The target is the YdhG-like domain-containing protein from Anaeromyxobacter.

Target sequence: MATKTMKRIRQTTQSRGTVETKPAGKPAAKEGRPPKTPANEAERTDIQEQVERSRETVLRLIKDAGLKVERKTSWHKVAGKEKRRLYVGVKSPQVHLSGFELKHGGVEPISEADAKRRHLGSVRGILWLDRQTDAIIRDVVRAAVAELR

Starting minibinder: MSRQELIQEAVDRLFDLAQYYRYSGREPPLELVRALADVVEQADDDDEHGLASYLSFVLEFVRDPEAQQVIEQALDRYFRRRRQ

The predicted pose of the binder on its target:
Amino acid sequence: MATKTMKRIRQTTQSRGTVETKPAGKPAAKEGRPPKTPANEAERTDIQEQVERSRETVLRLIKDAGLKVERKTSWHKVAGKEKRRLYVGVKSPQVHLSGFELKHGGVEPISEADAKRRHLGSVRGILWLDRQTDAIIRDVVRAAVAELR
Amino acid sequence: MSRQELIQEAVDRLFDLAQYYRYSGREPPLELVRALADVVEQADDDDEHGLASYLSFVLEFVRDPEAQQVIEQALDRYFRRRRQ
């Protein structure tokens, strides 16, 4: 185990350690798995633009479902039933599913232990806007909205 | 511009720069990580999805142990204060 992972894993039973591998949660790179490194500047710009379009689509689907979107400083907050929430990053390329689990291949599952270690509160799933196709993003958001309604 | 608005703008800009490094396949410099951590610790938000969540995100892709330690200690101090 690399020094970073051992340090984070070995620090405490609650700590993830310092290595870039899988201490207590899913693979570290998996939670914040980087997008594919672009081959050039034009490809990097395309990814960023696609993320912005995806964010807009996500927010539109949420609003079309009749859910209220409250713009906070760094996240759009969407409150639903039973303390279920969606958070759509204002800048982060993520949608956080908080207070419920969603079994979908497009969603990175977050265990309770991993959420505590990563300071994610009640988040139990992440949809990565820079790692999923438009079709998957729409499918996940529709399912997630159904859980909040 | 209020103090909180200045903090929010600084976090936004530092996060944008961290994302630039991420999309370029490079590590954010330690000084950038320190600056982001320092500014986040000054935030007055107390929501589960506050400005500290951006620092949690950066933790997931930095590999430098010193940068990881800076972030982990900042998050620990940040959330410990809010639990009081």

Every structure and binding effect described here is a computational prediction, not a measurement.

Introduce E48I and F79M and what you get is no real shift in predicted binding. The binder's loop residue Glu48 pairs with the target's Arg85 and hydrogen-bonds to Tyr87, whereas isoleucine rests on the target's Leu120. In helix 4, methionine only grazes the target's His119, which Phe79 lies against. The binder repositions, so gains and losses may cancel. The starting design remains the current lead.

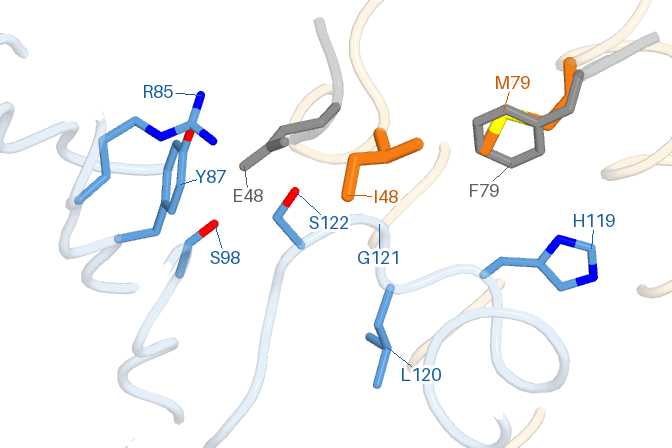
E48I and F79M near the target's Arg85, Tyr87, His119 and Leu120, with old side chains gray, new ones orange and target residues blue. Here and below, any dashes link polar atoms that lie close in one sampled model; the text follows the consensus of the predictions, so the two can differ.

Here's the takeaway for F15M: predicted binding deteriorates. Phe15, in helix 1, sits against the target's Lys91 and Ser92. Methionine holds no lasting contact and the binder shifts, perhaps because a flexible chain makes a poorer resting surface than a rigid ring. Phe15 stays.

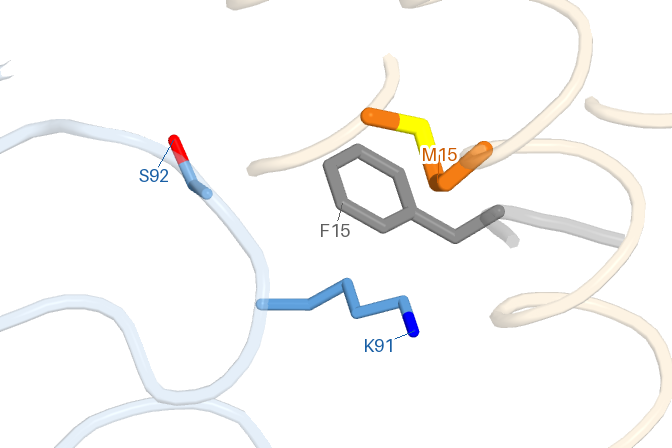
F15M beside the target's Lys91 and Ser92.

Next is R22I, and its computed consequence for complex formation is a loss. Arg22, in helix 1, touches the target's Pro35 and forms a salt bridge with Asp130, despite the like charge of nearby Arg131. Isoleucine, probably too short, loses hold of this patch. The binder moves and its Gln19 finds the target's Lys91 backbone, but the edit is dropped.

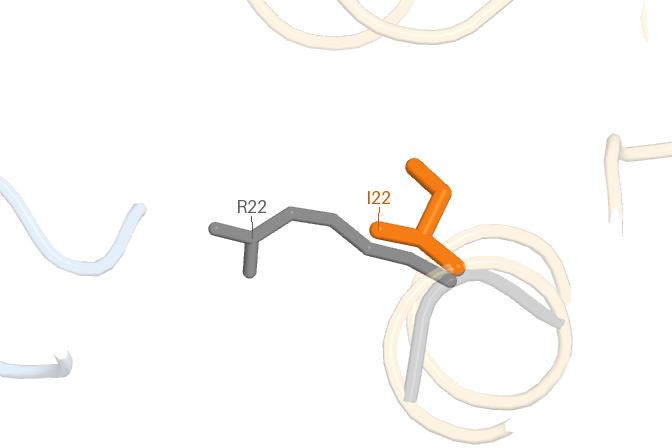
R22I, with the old binder laid onto the new pose and no target residue close enough to draw.

With L59H, predicted binding weakens sharply. Leu59, in helix 3, has no stable contact with the target, yet the variant cannot be placed with any confidence. Contacts don't explain this, though a polar ring might disturb the binder's own hydrophobic packing. Leu59 stays.

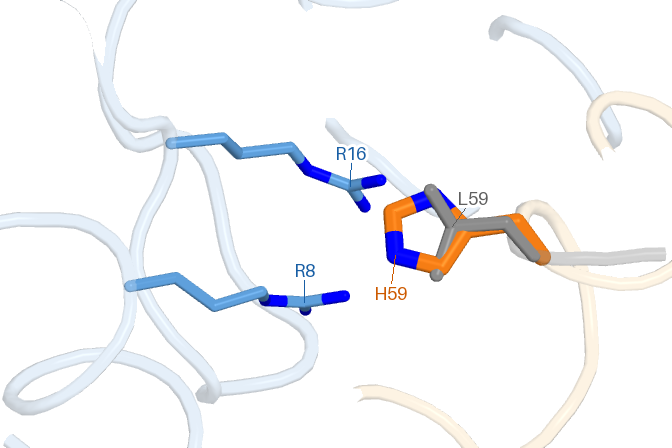
L59H near the target's Arg8 and Arg16, with the variant laid onto the earlier design's pose.

In terms of predicted binding, F15I is neither a gain nor a loss relative to the current lead. As the binder resettles, isoleucine keeps the contact with the target's Lys91 and lets go of Ser92. Given the methionine result, leaning on the lysine's hydrocarbon stem seems to matter more than being aromatic. The lead is unchanged.

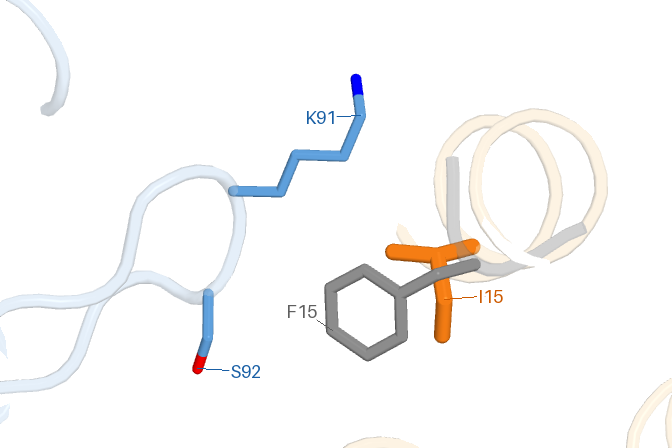
F15I beside the target's Lys91 and Ser92.

Introduce S24A and what you get is a large improvement in predicted binding. Ser24, in helix 1, only brushes the target's Thr37 and Arg44, and alanine still just grazes Thr37. The binder shifts, bringing its Glu48 against the target's His119. Local contacts hardly account for so large a gain; alanine's stronger helix preference may help. This becomes the current lead.

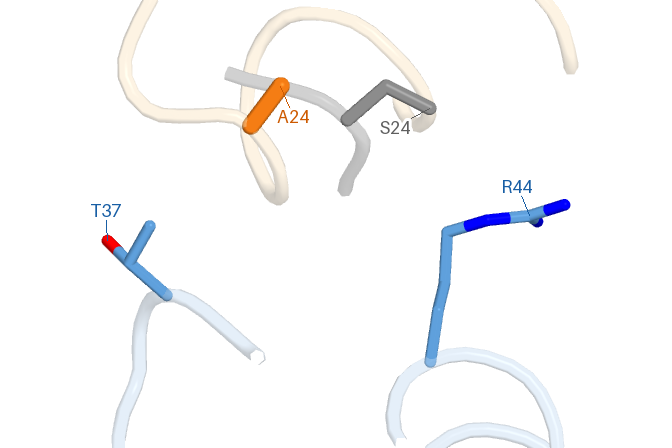
S24A near the target's Thr37 and Arg44.

Here's the takeaway for G50D: predicted binding deteriorates badly. Glycine and aspartate alike only skim the target's Ser74 and Trp75 from this loop position. The binder gains contacts with the target's Thr73 and Lys77, while its Glu48 leaves His119. Possibly the loop needs a backbone shape, or a close approach, that only glycine allows easily. Gly50 stays.

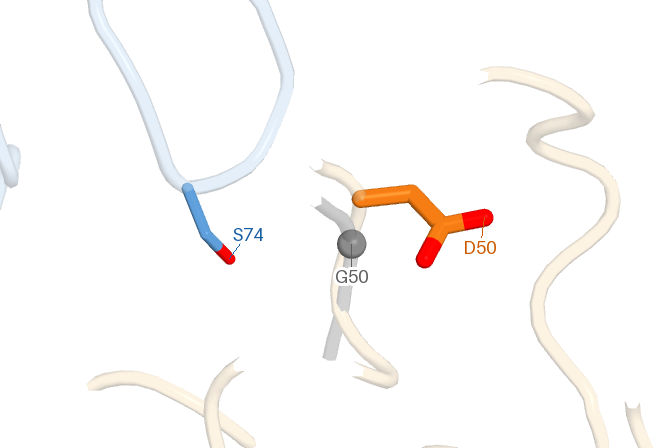
G50D beside the target's Ser74.

For L75I with D76R, the computed consequence for complex formation is a loss. Both sit in helix 4. Isoleucine still meets the target's His119 as leucine does, but arginine gives up aspartate's light touch there, and the binder's Glu48 and Phe79 also lose that histidine. A looser grip on His119 may outweigh new contacts elsewhere, though neither edit can be blamed alone. Both are dropped.

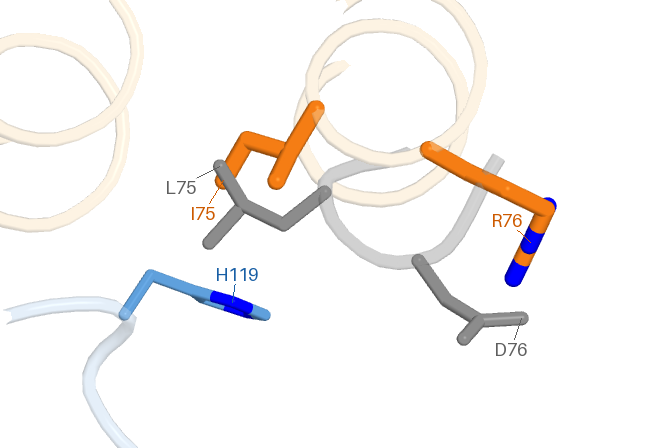
L75I and D76R near the target's His119.

With Q19L and E72Q, predicted binding improves. In helix 1, Gln19 hardly reaches the target's Pro93, whereas leucine settles against both Pro93 and Lys91, a sensible match of nonpolar surfaces. In helix 4, Gln72 trades glutamate's salt bridge with the target's Arg117 for a hydrogen bond to its backbone. The binder's Tyr23 also gains the target's Val51 and Pro93, losing Pro38 and its hydrogen bond to Asp130. The edits share the credit and enter the current lead.

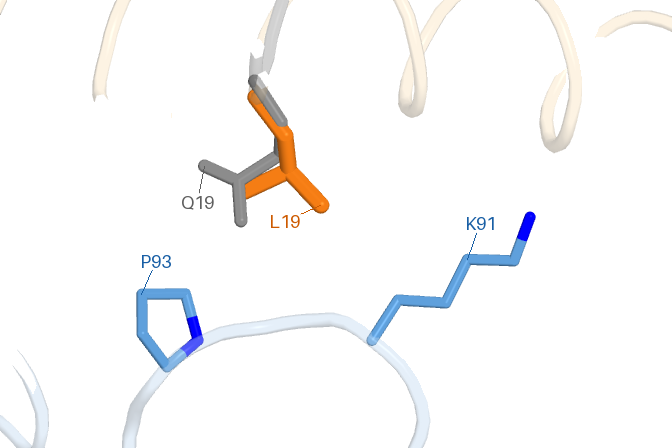
Q19L beside the target's Lys91 and Pro93, with the old binder laid onto the new pose.

In terms of predicted binding, R22Y is level with the current lead. Arg22 now lies against the target's Trp128 while pairing with Asp130. Tyrosine covers Pro93, Trp128 and Asp130 and hydrogen-bonds to Asp130 and Arg131. A large ring can apparently stand in for the salt bridge where isoleucine cannot, but the lead keeps arginine.

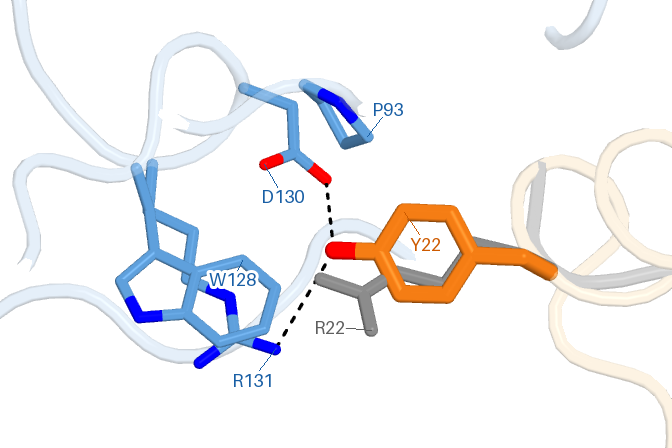
R22Y among the target's Pro93, Trp128, Asp130 and Arg131, with the old binder laid onto the new pose.

Introduce Q8Y, Y54S and F79L and what you get is a decline in predicted binding. Tyr8, in helix 1, keeps glutamine's contact with the target's Thr73. In helix 3, Ser54 loses tyrosine's contact with the target's Ser74, and Leu79 scarcely reaches His119. The binder shifts, breaking its Asp16 salt bridge with the target's Lys91. Losing the aromatic rings is a plausible cause, but no edit is isolated, and none is kept.

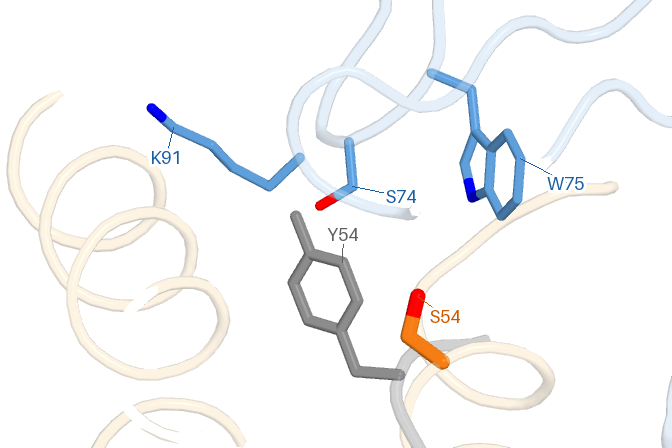
Y54S near the target's Ser74, Trp75 and Lys91.

Here's the takeaway for R22F, E60S and R81E: predicted binding improves. Phe22 spreads over the target's Pro93, Trp128 and Asp130, giving up the salt bridge but removing a positive charge beside Arg131. In helix 3, Ser60 keeps glutamate's contact with Trp128 while shedding both its pairing with the target's Arg118 and its proximity to negative Glu108. Position 81 stays clear of the target, and the binder's Gly50 gains a backbone hydrogen bond to the target's Ser74. Less charge repulsion may help, though the credit can't be divided. This is the new lead.

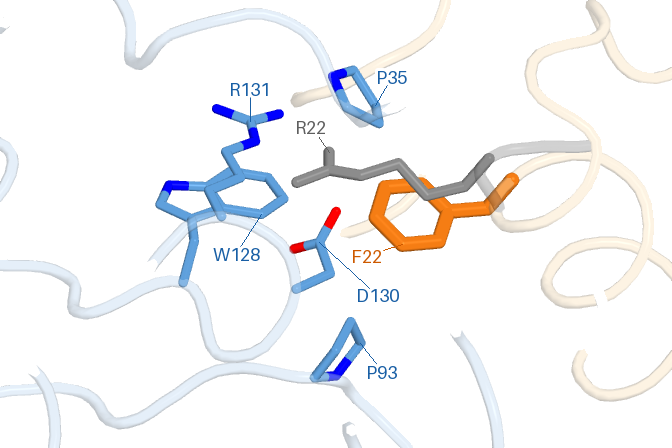
R22F near the target's Pro35, Pro93, Trp128, Asp130 and Arg131.

For L19Y, G25D and R63K together, the computed consequence is a heavy loss. Tyr19 keeps leucine's contact with the target's Lys91 and adds a hydrogen bond to the Ser92 backbone. In the loops, Asp25 bonds to the target's Thr37, where glycine only brushes Pro38, and position 63 stays out of contact. Yet the binder moves, pulling its Gln8, Phe15 and Tyr23 off the target's Thr73, Lys91 and Val51, respectively. Extra bulk at 19 or the lost glycine may unseat helix 1. The lead stands.

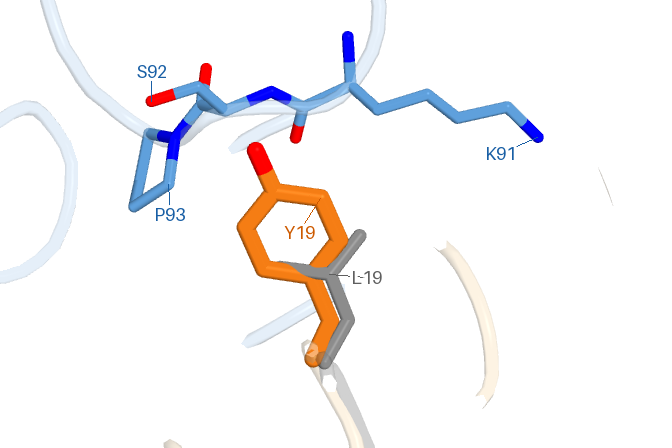
L19Y beside the target's Lys91, Ser92 and Pro93.

With Y20G and H49L, predicted binding weakens. Tyr20, in helix 1, hydrogen-bonds to the target's Glu41 and lies along Arg44; glycine gives up nearly all of that and tends to destabilize helices. In the loop, Leu49 still meets the target's Trp75 and Tyr87 and adds Leu120, but cannot make histidine's hydrogen bond to His96. Either edit could be responsible, and both are dropped.

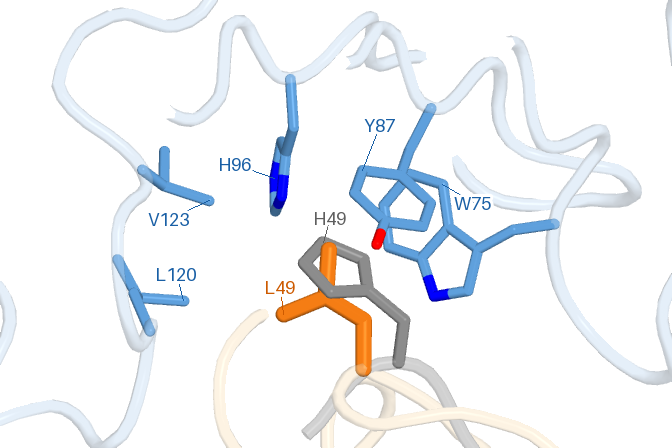
H49L among the target's Trp75, Tyr87, His96, Leu120 and Val123.

In terms of predicted binding, E48W with H49Q is a step backward from the current lead. Glu48 rests on the target's His119, Leu120 and Gly121, while tryptophan finds no settled contact. Gln49 only grazes the target's Trp75, losing histidine's contacts with Tyr87 and His96, and the binder's Phe57 slips off the target's Gln94. The loop appears to lose its anchorage, so neither edit is kept.

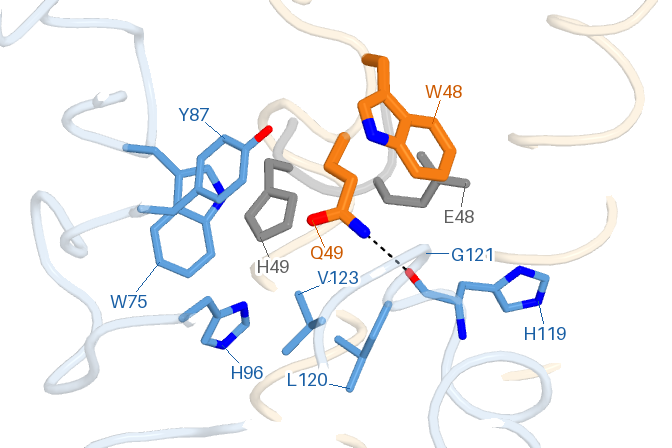
E48W and H49Q near the target's Trp75, Tyr87, His96, His119 and Leu120.

Introduce D16E, Y20W and R63K and what you get is essentially no shift in predicted binding. Glu16, in helix 1, preserves aspartate's salt bridge with the target's Lys91. Trp20 still covers the target's Arg44 without bonding to Glu41, and Lys63 makes no contact. This suggests that the acid and the ring matter more than their exact shapes. The lead stays.

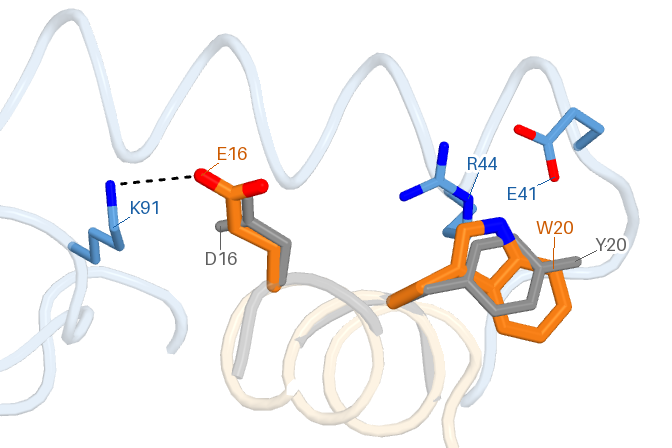
D16E and Y20W near the target's Glu41, Arg44 and Lys91.

Here's the takeaway for D12S and F22Y: predicted binding holds steady. Ser12, in helix 1, hydrogen-bonds to the target's Lys91, which aspartate hardly touches. Tyr22 leaves the target's Pro93 but keeps Trp128 and bonds to Asp130 and Arg131. The new hydrogen bonds bring no net gain, perhaps because water serves these polar groups just as well. Neither edit is carried forward.

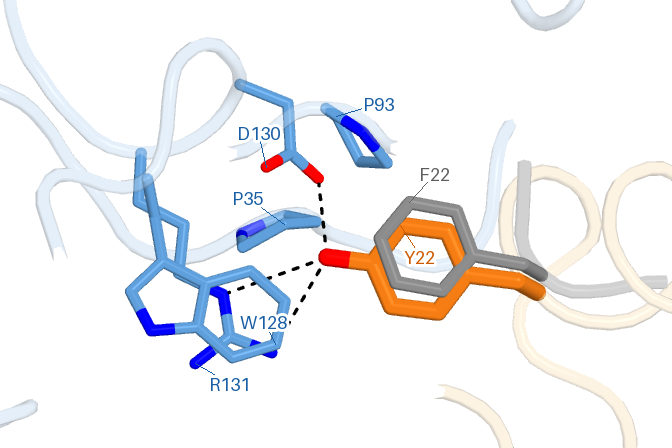
F22Y near the target's Pro35, Pro93, Trp128, Asp130 and Arg131.

For G50N, R63V and L75Q, the computed consequence is a steep loss. Asn50 forfeits glycine's backbone hydrogen bond to the target's Ser74 and merely skims Lys72 through Trp75. Val63 stays off the target, and Gln75 still meets the target's His119. The binder shifts, and its Glu48 again leaves that histidine. The resemblance to G50D makes position 50 the main suspect, although the other edits may contribute. All are dropped.

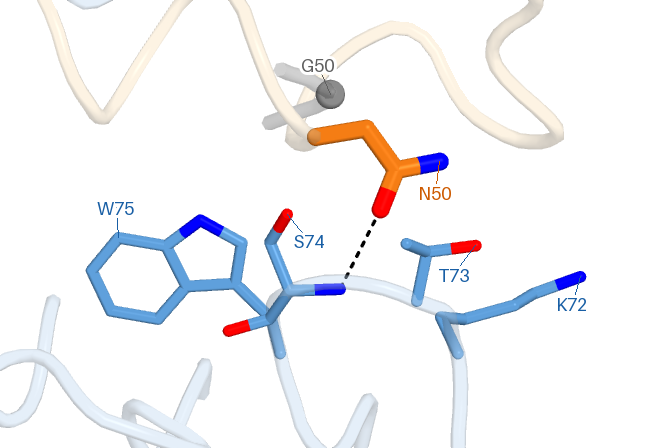
G50N beside the target's Lys72, Thr73, Ser74 and Trp75.

The best design overall carries Q19L, R22F, S24A, E60S, E72Q and R81E. It is predicted to bind far better than the start, with a confidently modelled interface.

Final sequence: MSRQELIQEAVDRLFDLALYYFYAGREPPLELVRALADVVEQADDDDEHGLASYLSFVLSFVRDPEAQQVIQQALDRYFRERRQ

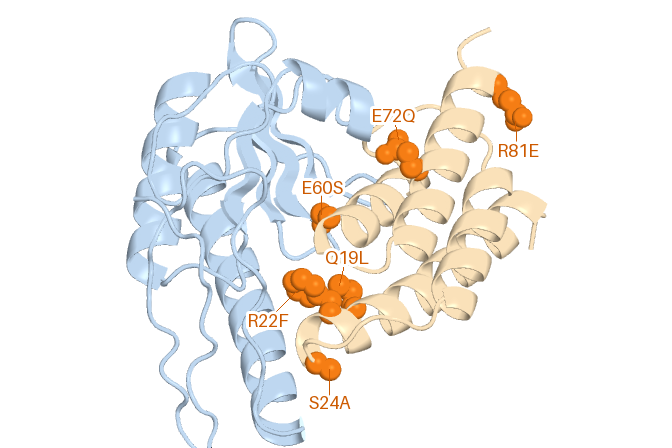
The final complex, with the target pale blue, the binder pale orange and side chains that differ from the start as orange spheres.

In binder helix 1, the predictions favor surrounding the target's Lys91 with phenylalanine or isoleucine at 15, an acid at 16 and leucine at 19. They favor an aromatic ring at 20 over the target's Arg44, another at 22 over Trp128 and Asp130, and alanine at 24, the clearest single gain. The binder's Tyr23, never varied, covers the target's Arg44, Ile47, Gln48 and Val51.

In the loop, they favor Glu48 against the target's His119 and Leu120, His49 between Trp75, Tyr87 and His96, and glycine at 50. Helix 3 brings Ser53 and Tyr54 to the target's Trp75 and Ser74, and Phe57 and Ser60 to Trp128. Helix 4 bonds to the target's Arg117 backbone through Gln72 and holds His119 with Leu75, Asp76 and Phe79. Many of these preferences rest on grouped edits or contacts alone, so they are tentative.

The predictions argue against methionine at binder position 15, isoleucine at 22, histidine at 59 and aspartate, or probably asparagine, at 50. They also disfavor gaining a hydrogen bond at the cost of the surrounding packing.